# Mutating a minibinder against a fibronectin type-III domain-containing protein

The target is a fibronectin type-III domain-containing protein from Sphingobacteriaceae.

Target sequence: MARVKNGVNGTVSGKVGPSVFCKWKDIYYVRSLPRIKKNRKPTSGQRKNQSKFAFMQECLSSIVPFVRLGFMQYAPNRTGHNSAMSYNLRESVVFEGEHYRLDYEKFAISRGLPSPVSSAEVNQEDGHVIIRWKVDTVFRQKHGERMFRCIALLYPDNSVNPVNKVGVLQDSYLEDCEQIISLEQVPDGTTYHVYLAFLASDGSNISTDSVYLGEIIKASILSEHLR

Starting binder: PEELKKELEELEEEFKELLEKIQKGDPKDYTDDLKELKEEMNKLAEKLNNEHEKEEDPENKKELSRMMSDDYNAQLVIKDILEAQ

In silico complex, binder last:
């Protein structure tokens, strides 16, 4: 049972904004961008292209650790972050009149080998999300000697308020067929889009295509925030 | 394998302590500490690989592979932190 060890009563100081909670072992750590560079000069780009680019930059800014790993081997002359930008600008942005939005089914946090997941389910129990999957037999035959580990991300639906993203970087092994993620640090009623991918932890850094597992809503009715 | 497991646990504990200090906003520059820790993790990964190649029991080989995976994972997290600085 992995729990947050530090019963931090949380001193909130300074600027507060959306961030991502990343897990390493039994520690959740926060990654935020305390100084967003505001010296964006529109040099020669069209407003529309800059708006699409700025939109995707915002979508990825707090999950750079995830896409850096998931796209690390996608293109030899690009960083994982730049590869994630290029791919998702092309594949996952929908223009709806005057606004851009994500197509969550096409949004990718990782691209590489075909996904090893033949089926998956997402459940919620006692403030935890539990992802369970089955491993594709052909993938196991071809790549079973590699030690693949889970990259999982709960990406909030950005419809109303800034909400933290939550995920794990290389926690469960592929053959464990289960990943548990704590939601204790997020408000009840939050809708999350669930993504699952894998990365080889053998020095190769080969990743798999991420799969979209649908959405969940944090469903603690006992929370006062849901009254 | 037990000695290498203990070494891995000690390096992981050192990383936990550094990560906690960084999260608290300690103004110290931890770049050299993180680089040194990553180098120690890499040296341990080489030892684990050597033992893995010598090991004939499938269950022990699997355990060594898991330790190597833990080592590489820590190195990737350290690399991510270093690149963010």
């Amino acid at each position: 049972m992995a729990r947050v060890k530090n019963g931090v009563n949380g001193t909130v100081s300074g600027k507060v904004g959306p961030s991502v909670f990343c897990k390493w072992k039994d520690i959740y750590y926060v990654r935020s961008l305390p100084r967003i560079k505001k010296n964006r000069k529109p040099t020669s780009g069209q407003r529309k292209n800059q708006s699409k680019f700025a939109f995707m930059q915002e979508c990825l800014s707090s999950i750079v650790p995830f896409v850096r790993l998931g796209f690390m081997q996608y293109a030899p002359n690009r960083t994982g972050h730049n590869s994630a930008m290029s791919y998702n600008l092309r594949e996952s942005v929908v223009f709806e009149g005057e606004h851009y939005r994500l197509d969550y089914e096409k949004f990718a946090i990782s691209r590489g080998l075909p996904s090893p997941v033949s089926s998956a389910e997402v459940n919620q129990e006692d403030g935890h999300v539990i992802i369970r999957w089955k491993v594709d037999t052909v993938f196991r035959q071809k790549h079973g000697e590699r030690m693949f580990r889970c990259i999982a991300l709960l990406y909030p639906d950005n419809s109303v308020n800034p909400v933290n993203k939550v995920g794990v970087l290389q926690d469960s092994y592929l053959e464990d067929c289960e990943q548990i993620i704590s939601l204790e640090q997020v408000p009840d009623g939050t809708t999350y889009h669930v993504y699952l991918a894998f990365l080889a932890s053998d020095g190769s850094n080969i990743s798999t295509d991420s799969v979209y597992l649908g959405e969940i809503i944090k469903a603690s009715i006992l929370s006062e925030h849901l009254r | 394998p037990e000695e290498l497991k203990k070494e891995l646990e000690e390096l992981e504990e050192e990383f936990k302590e550094l990560l906690e200090k960084i999260q608290k906003g300690d103004p110290k520059d931890y770049t050299d500490d993180l680089k040194e820790l990553k180098e120690e993790m890499n040296k341990l990964a080489e030892k684990l690989n050597n033992e893995h190649e010598k090991e004939e029991d499938p269950e022990n080989k699997k355990e060594l592979s898991r330790m190597m995976s833990d080592d590489y994972n820590a190195q990737l997290v350290i690399k991510d932190i270093l690149e963010a600085q």

All structures and effects on binding here are a model's estimates, not measurements.

## Helix 1 beside the target's W24

Does E12F weaken or strengthen the binder's association with the target? It is predicted to weaken it. The binder's E12 rests against target W24 and forms a salt bridge with K25, which phenylalanine cannot do. The model cannot place the variant reliably, so blaming the lost charge is an inference.

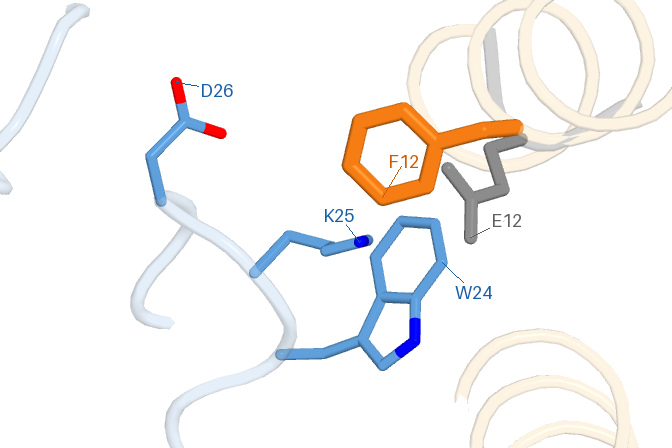
E12F laid onto the parent's pose near target W24, K25 and D26, with the old side chain gray, the new one orange and target residues blue. Here and below, any dashes link polar atoms that lie close in one sampled model; the text follows the consensus of the predictions, so the two can differ.

Does F15Y+K16F reduce affinity? Yes, in the prediction. In the parent sequence, F15 touches target W24, while K16 lies against I27 and pairs with D26. The variant's position is uncertain, and neither mutation can be singled out.

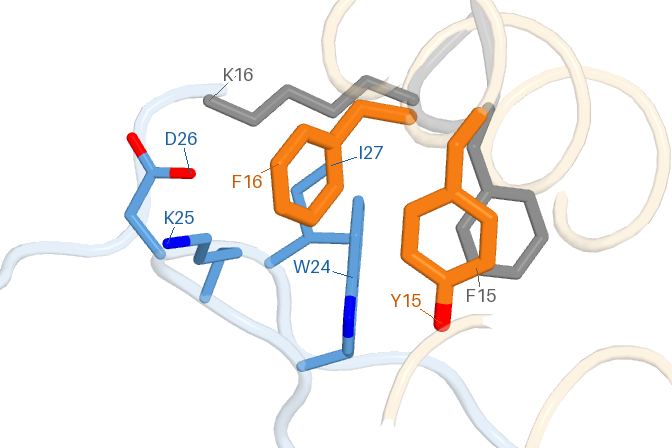
F15Y+K16F laid onto the parent's pose near target W24, D26 and I27.

## Along helix 3

With K47R+L76V, does the binder become less sticky? No, it is modelled as about equally sticky. Binder position 47, on helix 2, makes no lasting target contact either way. Shortening L76 leaves it only grazing target L69, apparently at little cost here. The parent sequence stays.

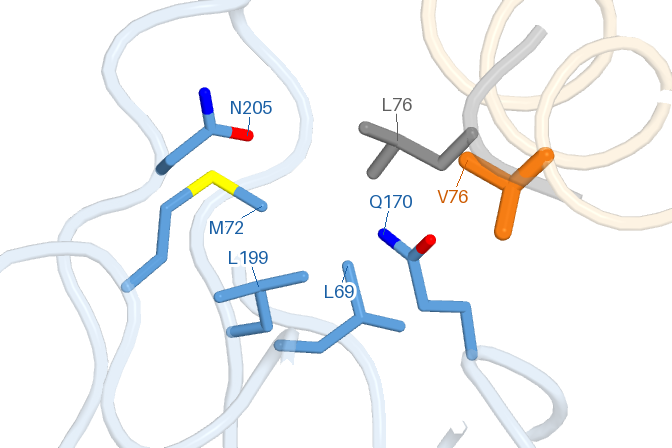
L76V with target L69, M72 and Q170.

What does R66M do to binding? Predicted binding is essentially unchanged. Methionine leans on target Y173 as arginine does, suggesting that this contact needs no charge. The mutation is not kept.

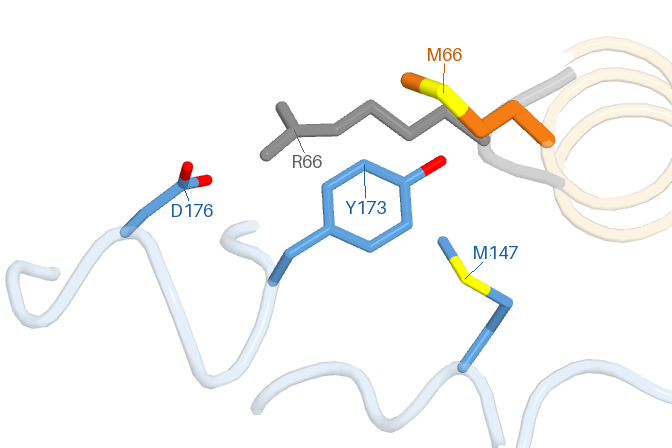
R66M with target M147 and Y173.

Is the N73V variant a weaker or stronger partner? Much stronger, the model suggests. Asparagine hydrogen-bonds to the backbone of target Q170. Valine gives up that bond but still touches Q170 and adds L69, a nonpolar neighbour that probably suits it better. The binder also shifts, bringing its S65 against target D202. This variant becomes the parent sequence.

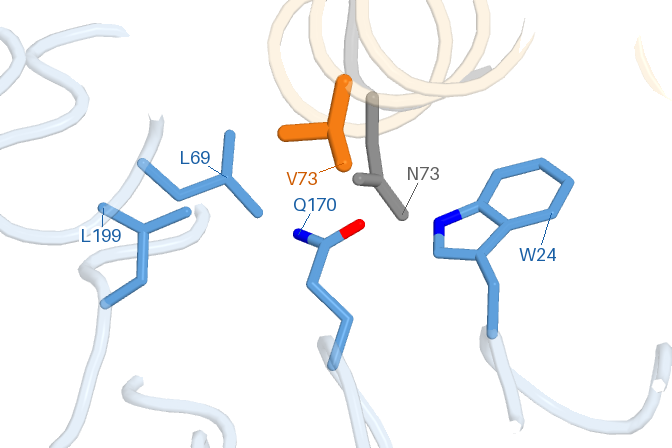
N73V with target W24, L69 and Q170, the old binder laid onto the new pose.

Would you expect S69Q to loosen the binder's hold? No, the computed hold tightens. The binder's serine hydrogen-bonds to target N205 and the backbone of D202 and G203. Glutamine keeps N205, bonds to Q170, S201 and the A200 backbone, and touches L199. Its longer reach and an amide that both donates and accepts hydrogen bonds seem to suit this polar site. S69Q is carried forward.

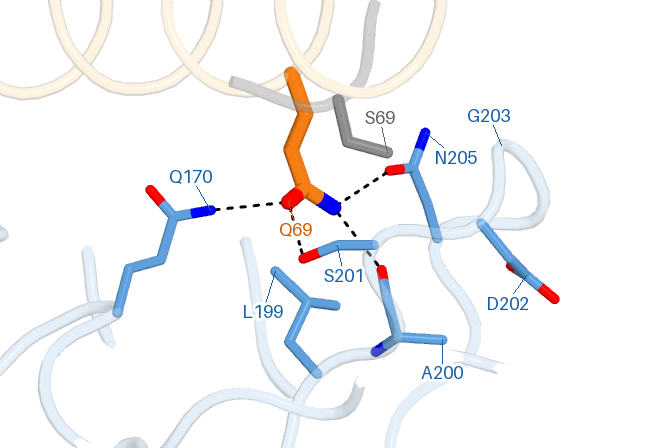
S69Q with target Q170, A200, S201 and N205.

Does V77L+D80F weaken or strengthen the association? It strengthens it in the model. The binder's V77 touches target Y29, while leucine also reaches W24 and P65. F80 gives up aspartate's salt bridge with target R31 but spreads across Y29, R31, S62, V64 and P65, and its backbone bonds to R31. The binder shifts, and greater nonpolar burial plausibly explains the gain, though the credit cannot be divided. Both mutations join the parent sequence.

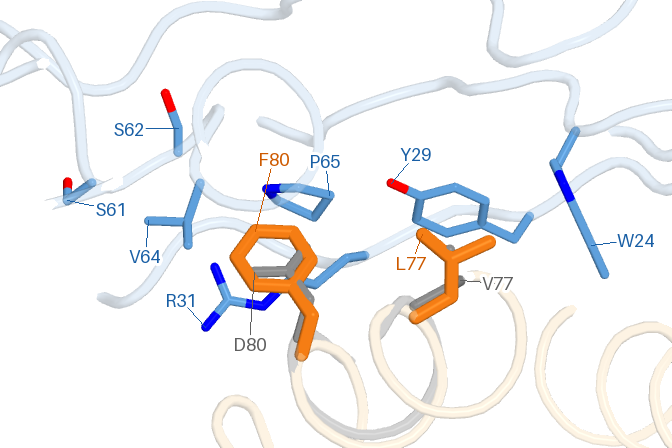
V77L+D80F with target W24, Y29, R31 and P65.

Does D70F+A84Y reduce affinity? Yes, predicted affinity falls sharply. F70 still touches target W24 and K25 but loses aspartate's salt bridges to K25 and R149. Y84 keeps alanine's contact with target R31 and adds P34. The binder moves, and its E12 lets go of K25. Removing an acid between two basic residues is a likely cause, but this trial does not isolate it.

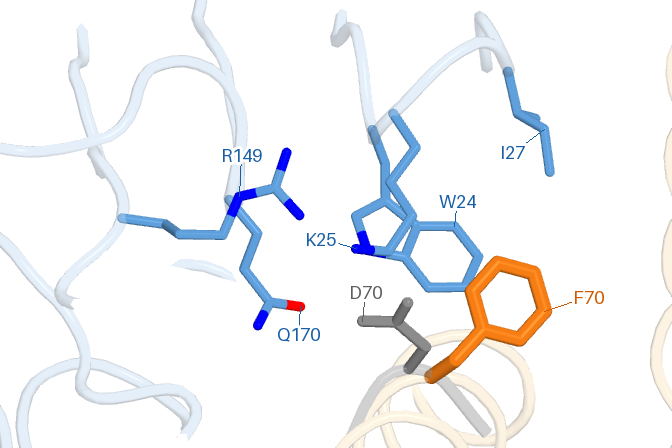
D70F with target W24, K25 and R149.

## Around the target's I27 and Y29

Does L19V make the binder less sticky? No, the prediction is about the same. Valine preserves leucine's contact with target Y29 and also meets I27, so either nonpolar side chain appears adequate. The parent sequence keeps L19.

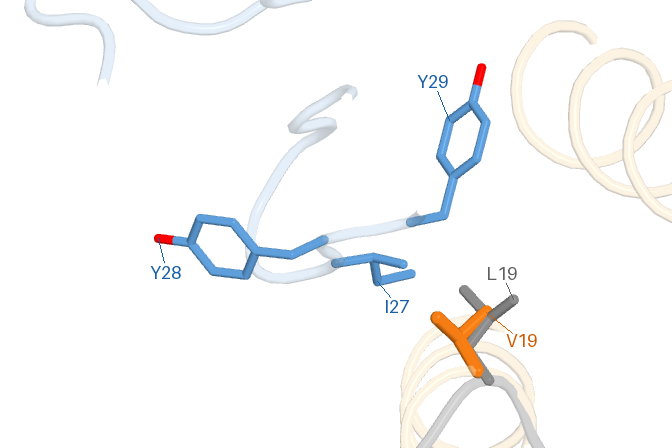
L19V with target I27 and Y29.

How does F15Y alone affect binding? Computed binding hardly changes. The ring stays against target W24 and now touches I27 too. This tolerance points toward K16F as the trouble in the earlier pair, although the parent sequence has changed since then. F15 is retained.

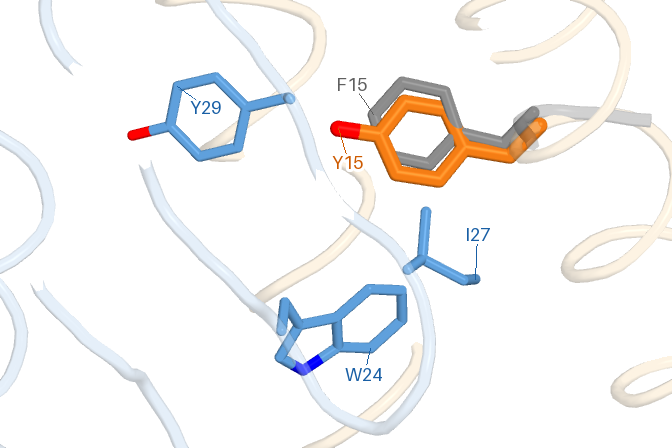
F15Y with target W24 and I27.

Is the K16R+L77N variant a weaker or stronger partner? Far weaker, by prediction. R16 keeps lysine's contact with target I27 and adds a salt bridge to D26. N77 stays against target W24 and Y29, even hydrogen-bonding to Y29, but loses P65 as the binder shifts. Burying a polar amide in place of leucine may cost more than the new bonds return, though the two effects are not separated.

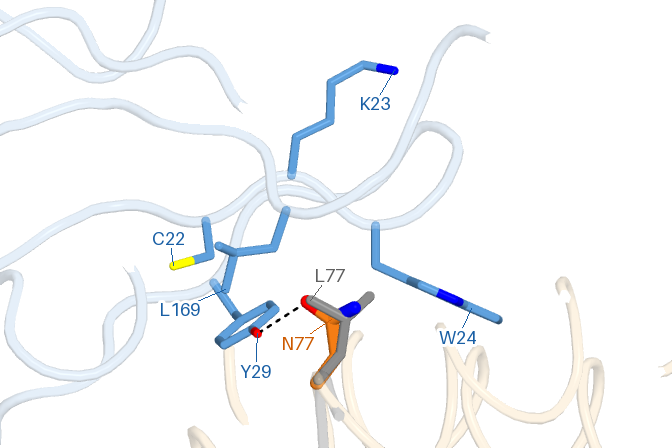
L77N with target W24 and Y29, the old binder laid onto the new pose.

## Contacts across helices 1 and 3

Would you expect S65V+L76Y to loosen the hold? Yes, the modelled hold loosens greatly. In the parent sequence, S65 sits against target D202, and L76 against the helix bearing P65, R68 and L69. Tyrosine could crowd that helix, or valine could suit the acidic neighbour poorly. With no dependable placement for the variant, the cause remains open.

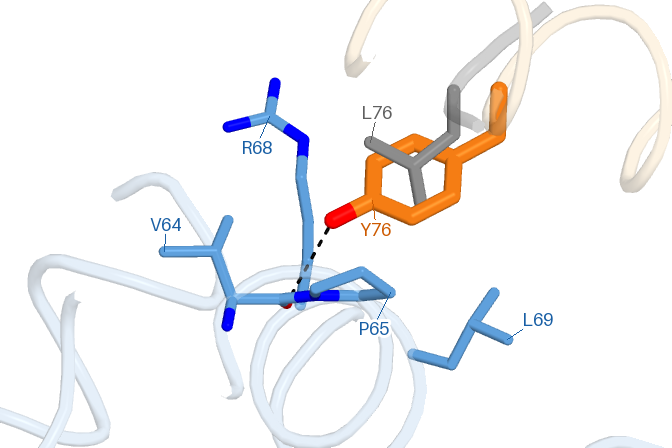
L76Y with target P65, R68 and L69.

Does Q23N+L76V weaken or strengthen the association? The model has it weakening. N23 keeps glutamine's hydrogen bond to the backbone of target V30 and adds one to that of Y28, but no longer nestles against V30. V76 loses target L69, and the binder shifts. L76V was tolerated earlier, so either Q23N is responsible or leucine matters more in this parent sequence.

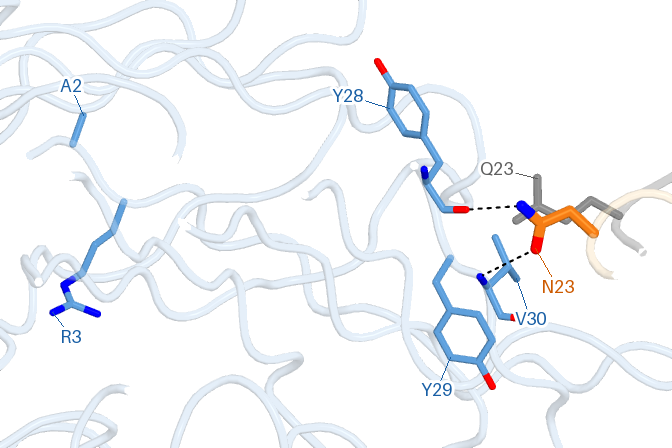
Q23N with target Y28, Y29 and V30.

Does L77S reduce affinity? Yes, the predicted drop is large. Leucine fills the space among target W24, Y29 and P65, whereas serine makes no sustained contact and the binder moves. This single mutation, consistent with the variant carrying L77N, suggests that the site needs nonpolar bulk.

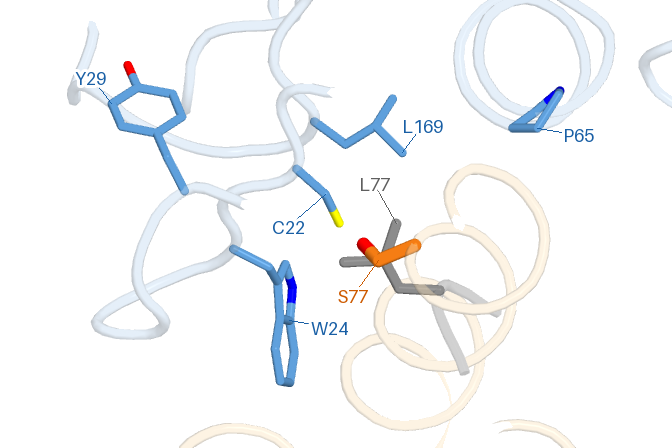
L77S with target W24, Y29 and P65.

With E12Q+L76G, does the binder become less sticky? Yes, in the computation. Q12 loses the salt bridge to target K25 and only brushes that region. G76 gives up target P65 and L69, scarcely reaching R68, and glycine also tends to destabilise helices. The binder shifts, and either mutation could contribute.

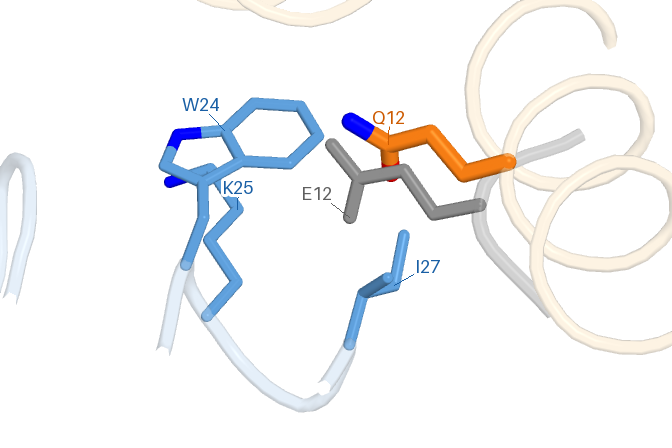
E12Q with target W24, K25 and I27.

What does the reversion Q69S do to binding? Predicted binding is severely impaired. Serine keeps hydrogen bonds to target R149 and S201 but loses those to Q170, N205 and the A200 backbone, along with the L199 contact. The binder shifts as well. As with S69Q, glutamine's reach appears to matter.

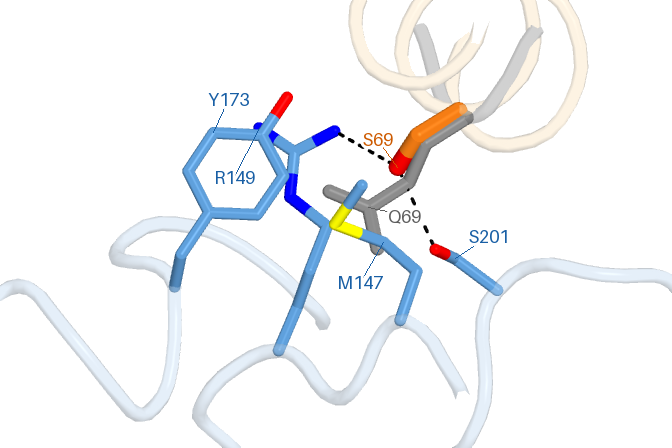
Q69S with target R149 and S201, the old binder laid onto the new pose.

Is the A74I variant a weaker or stronger partner? It is computed to be much weaker. Both side chains touch target W24, but with isoleucine present the binder's E12 and F15 lose that ring. The larger, branched side chain probably crowds a space that alanine fits.

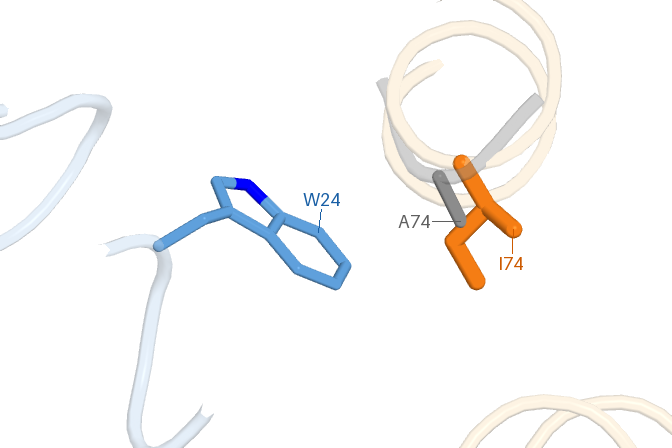
A74I with target W24.

## What the target asks of a binder

The best design carries S69Q+N73V+V77L+D80F. It has a confidently modelled interface and is predicted to bind far better than the starting binder.

Final sequence: PEELKKELEELEEEFKELLEKIQKGDPKDYTDDLKELKEEMNKLAEKLNNEHEKEEDPENKKELSRMMQDDYVAQLLIKFILEAQ

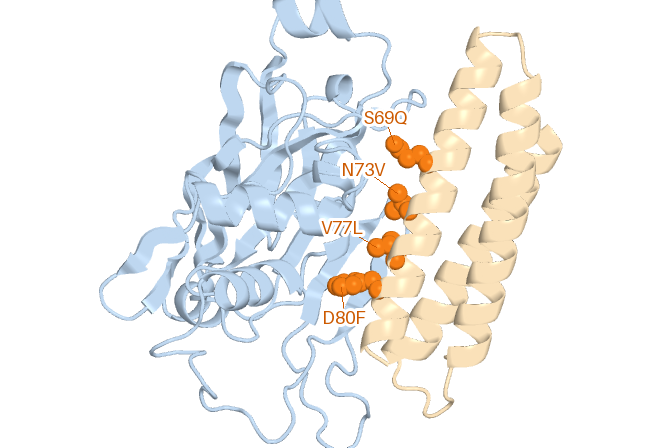
The final complex, with the target pale blue, the binder pale orange and side chains that differ from the start as orange spheres.

The predictions favor nonpolar side chains along binder helix 3: valine at 73 against target W24 and L69, leucine at 77 among W24, Y29 and P65, and, introduced with that leucine, phenylalanine at 80 beside Y29 and R31. They also favor glutamine at binder position 69, hydrogen-bonding around target Q170 and S201, and a small alanine at 74 next to W24.

Less firmly, they support keeping the binder's acidic E12 and D70 near target K25, with D70 also pairing with R149, and keeping L76 against the target's helix. Binder positions 15 and 19 tolerate the similar side chains tried.

The clearest things to avoid in the binder are serine at 69, bulk at 74 and a small polar residue at 77. Adding aromatic rings is no general remedy, since the variants that put one at 12, 16, 70 or 76 are all predicted to bind worse.